# An antibody against the helical face of the Obg OCT domain

One tyrosine stands out on this target: it projects from a helix and meets both VH and VL of the starting antibody. The target is the OCT domain of the GTPase Obg from Corynebacterium glutamicum. All structures and binding effects here are predicted by a model, and none is an experimental result.

Target sequence: VDHRTKGQFQIKPDPEVQGGFIITGEKPERWILQTDFENDEAVGYLADRLAKLGIEDGLRKAGAHVGANVTIGGISFEWEP

Starting Fv: VH: QVQLQESGAGLVKPSETLSLTCGVAGGSFSNVAHSWIRQPPGKGLEWIGEILNGEITNYNPSLKSRVTISVDTSKSQFSLKLSSVTAADTAVYYCARPGYSGGRILPFAYWGQGTLVTVSS VL: DIQMTQSPSILSASVGDRVTITCRASQSIGDQLAWYQQKPGKAPTLVIYDATRLASGVPSRFSGTESGTEFTLTISSLQPDDFATYYCQQDLSTATTFGQGTKLEIK

The two are predicted to dock like this:
């Protein structure tokens, strides 16, 4: 079952950034809002939760490469698997 | 240190609106999901909803049509309104929020003492 | 909606016993599972977060495990202060849900 259709997340190419992606979804966007980006441990924990949700696999299937720009909830970062 | 305290009327008539306020000391609304949770006498815990980052509300689907959660950051308070109450809404109502340790989120690390609200004609 | 099923509903035990309470999620939740202790007339208190990590101030006799969708809370040597009701909670979805509770009573 495609958990993206259950409201988990959706991955789309970013029309504004070559090779970039936009991720939407209630859960990943909520996690962004709960994260203090000045705290490296919190950012690492966020990345782990996103990977466990399936976002890493989704990006790979969408053709993302290491260093691809990823935007979630208006926050951008570089994908590093 | 974070402290939470519920306040509001302990008796509400059927069909009226239950209204509670949670005072928040020692903490911020930024990056935090403040929740209301209830427990009918002798029964389990039920999450009612949250207000995240002082802005975004998320509600338990079974209660969503009757719930409003709001915040007043200037008073360090957030509130619950539950409309059209019945006897089934009689419960102890808690406010709660997460804690943080080493970047990890501790879901409901802080709770108020709880306040009983009885719905009775 | 993620359902959390606890077992047993009631557990009778003696001081010094090793007890285990189980919680099963209806679908994968990773390690997004917490355990709470609640004594009569009091608010719940957090015992375990992220399935296996002890909350601050919780005695080391408490531990948590995760295996697939099955989670346990174990108390290695039951003390009088441990008689209470225990709830698990999934925190993966925004609409967080609790198990129905396990009452741990003195035998």
């Amino acid at each position: 079952v495609d958990h993206r259709t259950k409201g988990q997340f959706q991955i789309k190419p970013d029309p504004e950034v070559q090779g970039g992606f936009i991720i939407t979804g209630e859960k990943p966007e909520r996690w962004i809002l709960q994260t203090d980006f000045e705290n490296d441990e919190a950012v690492g924990y966020l990345a782990d939760r996103l990977a466990k949700l399936g976002i890493e696999d989704g990006l790979r299937k969408a053709g993302a490469h290491v260093g691809a720009n990823v935007t979630i909830g208006g926050i951008s970062f570089e994908w590093e698997p | 240190q974070v402290q939470l305290q519920e306040s509001g009327a302990g008796l509400v008539k059927p069909s009226e609106t239950l209204s509670l306020t949670c005072g928040v000391a020692g903490g911020s609304f930024s990056n935090v999901a403040h929740s209301w949770i209830r427990q009918p006498p002798g029964k389990g815990l039920e999450w009612i909803g949250e207000i995240l980052n002082g802005e975004i509300t998320n509600y338990n689907p079974s209660l969503k049509s009757r719930v409003t959660i709001s915040v007043d950051t200037s008073k360090s308070q957030f509130s619950l309104k539950l409309s059209s109450v019945t006897a089934a809404d009689t419960a102890v109502y808690y406010c709660a929020r997460p804690g943080y340790s080493g970047g990890r989120i501790l879901p409901f690390a802080y709770w108020g003492q709880g306040t009983l609200v009885t719905v009775s004609s | 909606d993620i359902q959390m099923t606890q077992s047993p509903s009631i557990l009778s035990a003696s001081v010094g016993d090793r007890v285990t309470i189980t919680c099963r999620a209806s679908q994968s939740i990773g390690d997004q599972l917490a355990w709470y202790q609640q004594k009569p007339g009091k608010a719940p208190t957090l015992v375990i977060y992220d399935a296996t990590r002890l909350a601050s101030g919780v005695p080391s006799r408490f531990s948590g495990t995760e295996s697939g969708t099955e989670f346990t809370l174990t108390i290695s040597s039951l003390q009088p202060d441990d008689f209470a009701t225990y709830y698990c909670q999934q925190d993966l979805s925004t609409a967080t849900t609790f198990g129905q509770g396990t009452k741990l009573e003195i035998k």

Numbering is sequential along each chain. Antibody residues are marked VH or VL, and unmarked residues belong to the target. Each round mutates the parent sequence, meaning the best design so far.

## CDR-L1 and the helix from Glu41 to Leu53

Round 1 combines VH Asn58 to Ile, VH Gly103 to Arg and VL Asp31 to Trp. The asparagine grazes Glu26 and Arg30, the glycine skims Glu41, Ala42 and Tyr45, and the aspartate forms a salt bridge with Lys52. Predicted affinity decreases sharply. No reliable pose emerges, so a lost charge pair or crowding against the helix can only be guesses at the cause.

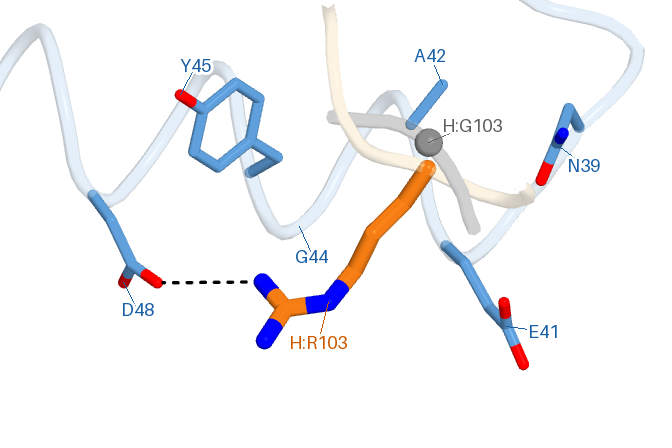
VH Gly103 to Arg near Glu41, Ala42 and Tyr45, with the old residue gray, the new one orange and the target's residues blue. Throughout, dashed lines are the polar contacts of just the one model drawn; some don't hold up in repeat predictions, and the text doesn't count them.

Round 2 makes VH Asn53 to Leu, VL Gln32 to Val and VL Ser93 to Gln. The glutamine being replaced hydrogen-bonds to Arg49, while the asparagine and serine brush Leu33 and Lys27, respectively. Predicted binding is weaker. The leucine rests on Leu33, but valine cannot hydrogen-bond to Arg49, and VH Asn31 loses its hold on Leu33 and Gln34. These losses may outweigh the gain, though no single mutation can be blamed.

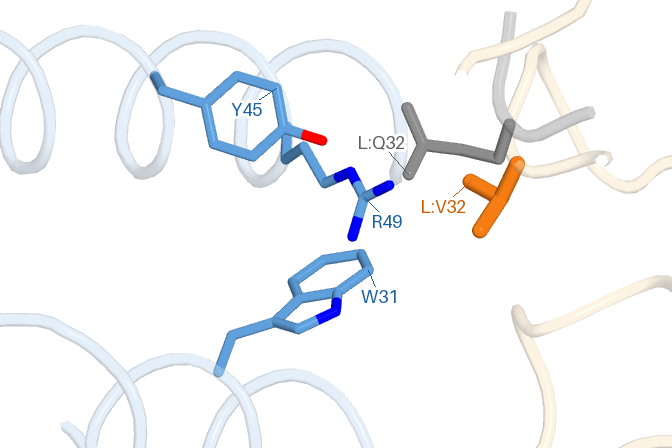
VL Gln32 to Val, with Trp31, Tyr45 and Arg49.

Round 3 changes VL Gly30 to Ile, where there is no lasting target contact. Predicted affinity increases, and the mutation joins the parent sequence. The isoleucine lies against Lys52, probably covering the hydrocarbon stem of that side chain.

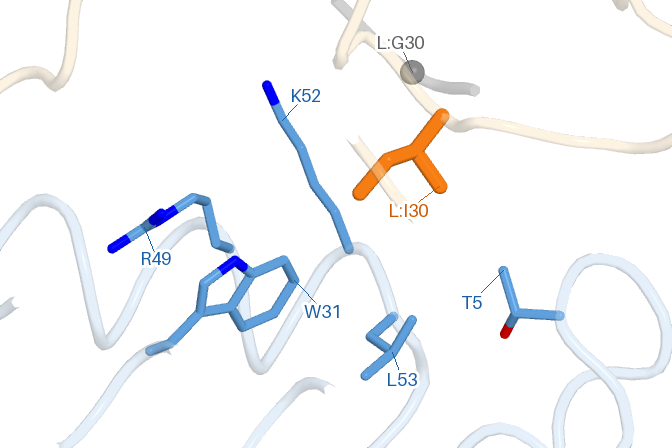
VL Gly30 to Ile, with Arg49, Lys52 and Leu53.

## VL contacts with Tyr45 and Glu26

Round 4 takes VL Asp50 to Tyr in CDR-L2, where the aspartate sits against Tyr45 and hydrogen-bonds to it. The variant is inferior by the score. The new ring contacts and hydrogen-bonds to Arg49 instead, and although CDR-H3 gains hydrogen bonds, VH Ile105 comes off Tyr45. A compact acceptor seems to suit this spot better than a bulky ring.

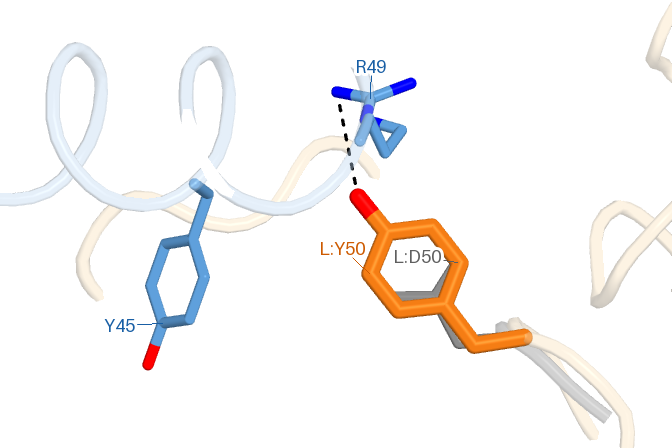
VL Asp50 to Tyr, with Tyr45 and Arg49.

Round 5 tries VL Thr94 to Tyr in CDR-L3. The threonine hydrogen-bonds to Glu26 and leans on both it and Arg30. Predicted binding is essentially unchanged, so the parent sequence stands. Tyrosine makes the same contacts, suggesting that either hydroxyl serves.

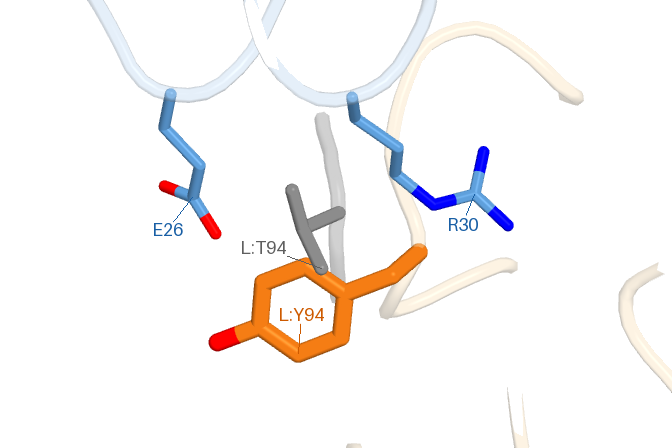
VL Thr94 to Tyr, with Glu26 and Arg30.

## CDR-H1 and the loop at Thr35 and Asp36

Round 6 mutates VH Asn31 to Arg. The asparagine touches Gln34 and hydrogen-bonds to the backbone of Leu33 and Thr35. Predicted binding is slightly stronger, and the arginine is carried forward. It stretches along Gln34, Thr35 and Asp36, forming a salt bridge with the last. The broader contact probably just outweighs the lost hydrogen bonds.

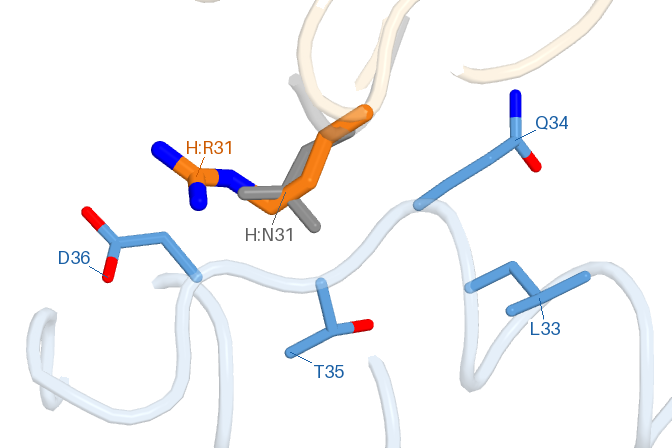
VH Asn31 to Arg, with Leu33, Gln34, Thr35 and Asp36.

## The VL loops around Arg49

Round 7 shortens VL Ile29 to Val, at a CDR-L1 position with no stable target contact. Predicted affinity holds level, and the mutation is not kept. Valine also stays clear of the target. The salt bridge from VH Arg31 to Asp36 disappears, hinting that it contributes little.

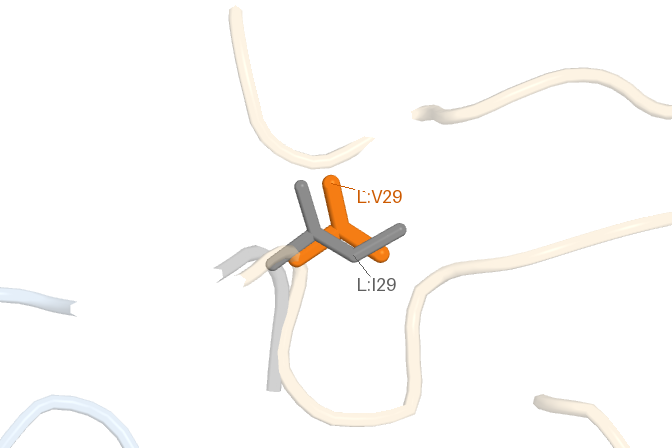
VL Ile29 to Val, with no target residue near enough to draw.

Round 8 joins VH Gly102 to Arg, VL Asp50 to Trp and VL Thr94 to Arg. The glycine grazes Glu41, while the aspartate and threonine hydrogen-bond to Tyr45 and Glu26, respectively. Together they decrease predicted affinity. VL Arg94 pairs with Glu26, and VH Arg102 makes only glancing contact. The tryptophan lies on Tyr45 and Arg49 without the aspartate's hydrogen bond, which recalls round 4 and makes it a plausible cause.

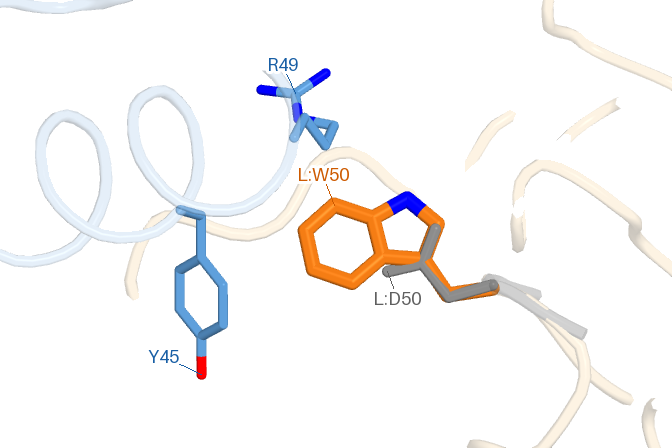
VL Asp50 to Trp, with Tyr45 and Arg49.

Round 9 changes VL Gln32 to Met. In the current parent sequence, this glutamine only skims Tyr45 and Arg49. The two designs are comparable by the score, and glutamine stays. Methionine settles against Trp31 and Arg49, but VH Ile105 loses Tyr45, so the effects may cancel.

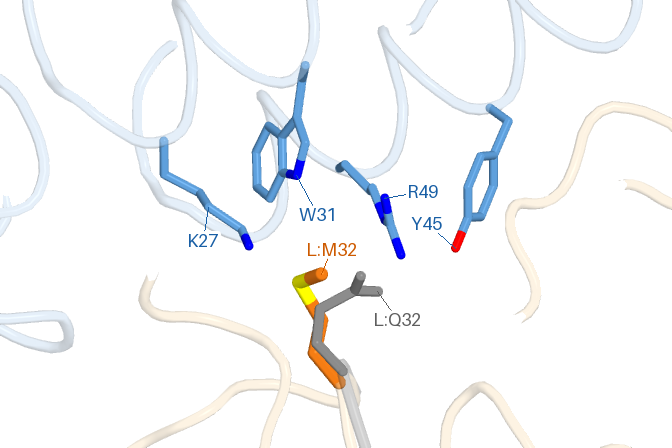
VL Gln32 to Met, with Lys27, Trp31, Tyr45 and Arg49.

## CDR-H2 against Arg30 and Leu33

Round 10 brings VH Ala33 to Thr, VH Glu50 to Tyr and VH Leu52 to Arg. The alanine brushes Arg30 and Gln34, the glutamate forms a salt bridge with Arg30, and the leucine rests on Leu33. Predicted binding is about the same, and none is adopted. The pose shifts: VH Arg52 lies along Arg30, the salt bridge goes, and VH Arg31 loses its packing. New CDR-H3 contacts with Arg30, Trp31 and Gln34 may compensate.

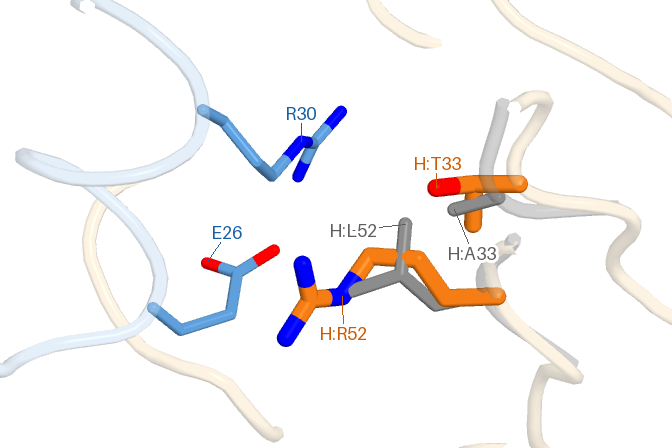
VH Leu52 to Arg and VH Ala33 to Thr, with Glu26 and Arg30 and the old binder overlaid on the new pose.

Round 11 changes only VH Leu52 to Ser, again at the Leu33 contact. Predicted binding is far weaker. Serine makes no steady contact, and VH Arg31 loses its packing on Gln34 and Thr35. The position appears to need a side chain large enough to reach the helix, as both leucine and arginine do.

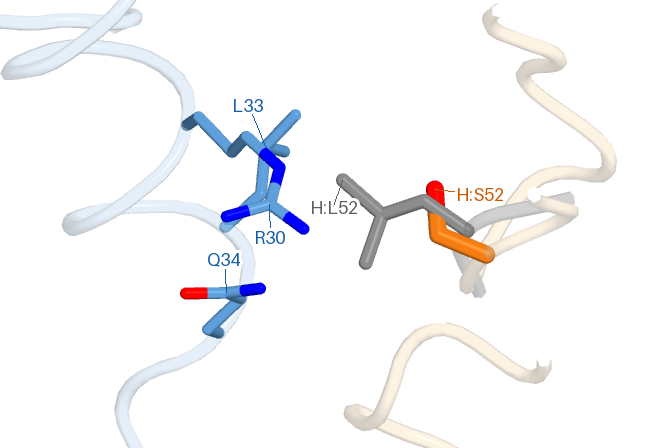
VH Leu52 to Ser, with Arg30, Leu33 and Gln34.

## Lys27 and the target's N-terminal segment

Round 12 combines VH Tyr100 to His, VL Ile29 to Val and VL Ser93 to Asp. The tyrosine lightly touches Gln34 and the serine Lys27, while the isoleucine has no regular partner. The result is slightly superior by the score, and all three enter the parent sequence. Only the aspartate engages the target, through a salt bridge with Lys27. That is the likeliest source of the gain, though it is never tested alone.

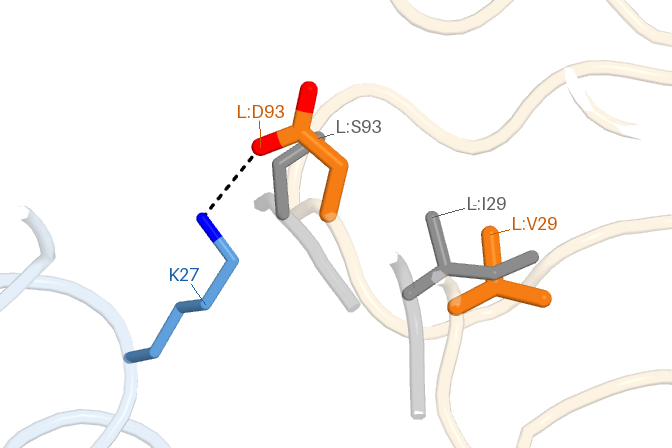
VL Ser93 to Asp and VL Ile29 to Val, with Lys27.

Round 13 makes VH Gly102 to His, VL Ser28 to Arg and VL Asp50 to Trp. The glycine skims Glu41, the serine grazes Asp2 and Thr5, and the aspartate hydrogen-bonds to Tyr45. Predicted affinity decreases. Histidine adds little contact, the new arginine sits against the like-charged Arg4, and tryptophan again covers Tyr45 and Arg49 without a hydrogen bond. Both repulsion and the loss of aspartate could contribute.

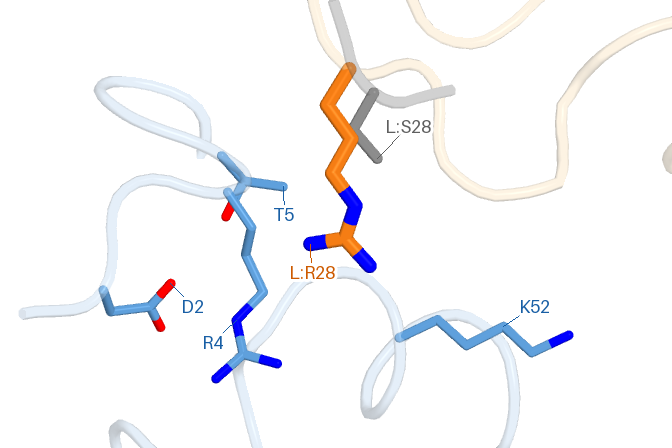
VL Ser28 to Arg, with Asp2, Arg4, Thr5 and Lys52.

## VH residues around Gln34

Round 14 enlarges VH Ala33 to Leu, where the alanine just reaches Arg30 and Gln34. Predicted affinity hardly moves, and alanine remains. Leucine presses on Gln34, but VL Thr94 loses its Glu26 hydrogen bond and its Arg30 contact, perhaps an even trade.

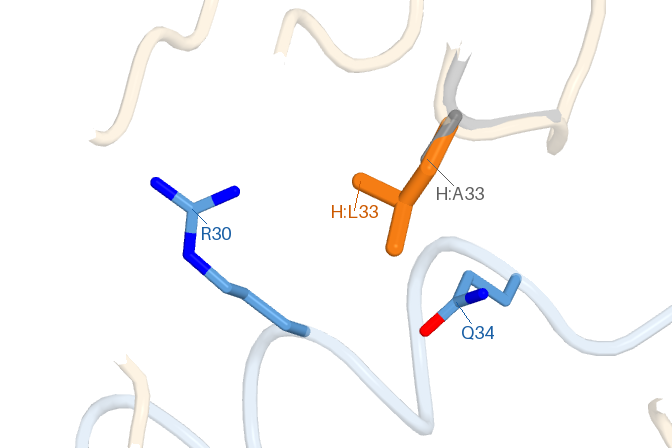
VH Ala33 to Leu, with Arg30 and Gln34.

Round 15 takes VH Ile105 to Trp in CDR-H3, where the isoleucine lies against Gln34 and Tyr45. The variant is roughly equivalent by the score and is set aside. Tryptophan keeps both contacts, adds Trp31 and hydrogen-bonds to the Gln34 backbone. However, VH Arg104 now sits near Arg49, and their repulsion may offset the gain.

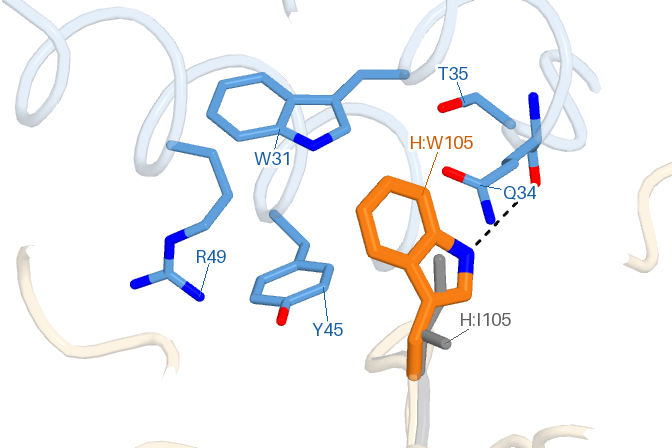
VH Ile105 to Trp, with Trp31, Gln34, Tyr45 and Arg49.

## The whole interface

The best design comes from round 12 and carries VH Asn31 to Arg, VH Tyr100 to His, VL Ile29 to Val, VL Gly30 to Ile and VL Ser93 to Asp. Its interface is modelled with confidence, and its predicted binding is far stronger than that of the starting Fv.

Final Fv: VH: QVQLQESGAGLVKPSETLSLTCGVAGGSFSRVAHSWIRQPPGKGLEWIGEILNGEITNYNPSLKSRVTISVDTSKSQFSLKLSSVTAADTAVYYCARPGHSGGRILPFAYWGQGTLVTVSS VL: DIQMTQSPSILSASVGDRVTITCRASQSVIDQLAWYQQKPGKAPTLVIYDATRLASGVPSRFSGTESGTEFTLTISSLQPDDFATYYCQQDLDTATTFGQGTKLEIK

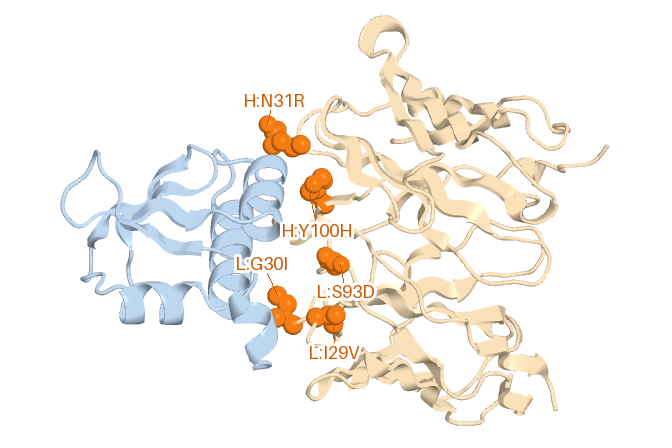
The final complex, with the target pale blue, the binder pale orange and the side chains that differ from the start as orange spheres.

The predictions favor aliphatic side chains at VH 52, against Leu33, and at VL 30, against Lys52. At Tyr45 they favor a small hydrogen-bond acceptor, VL Asp50, alongside VH Arg104 and a hydrophobic residue at VH 105. Arginine at VH 31 helps slightly, probably through its reach along Gln34 to Asp36, since its salt bridge is absent from the final model. Acidic residues at VH 50, VL 31 and VL 93 complement Arg30, Lys52 and Lys27, although no round isolates their individual worth.

The predictions argue against shrinking VH 52 to serine, against large aromatics at VL 50 and, less certainly, against positive charge beside Arg4. Extra bulk at VH 33, VH 105 or VL 94 is tolerated but brings no clear gain in predicted affinity.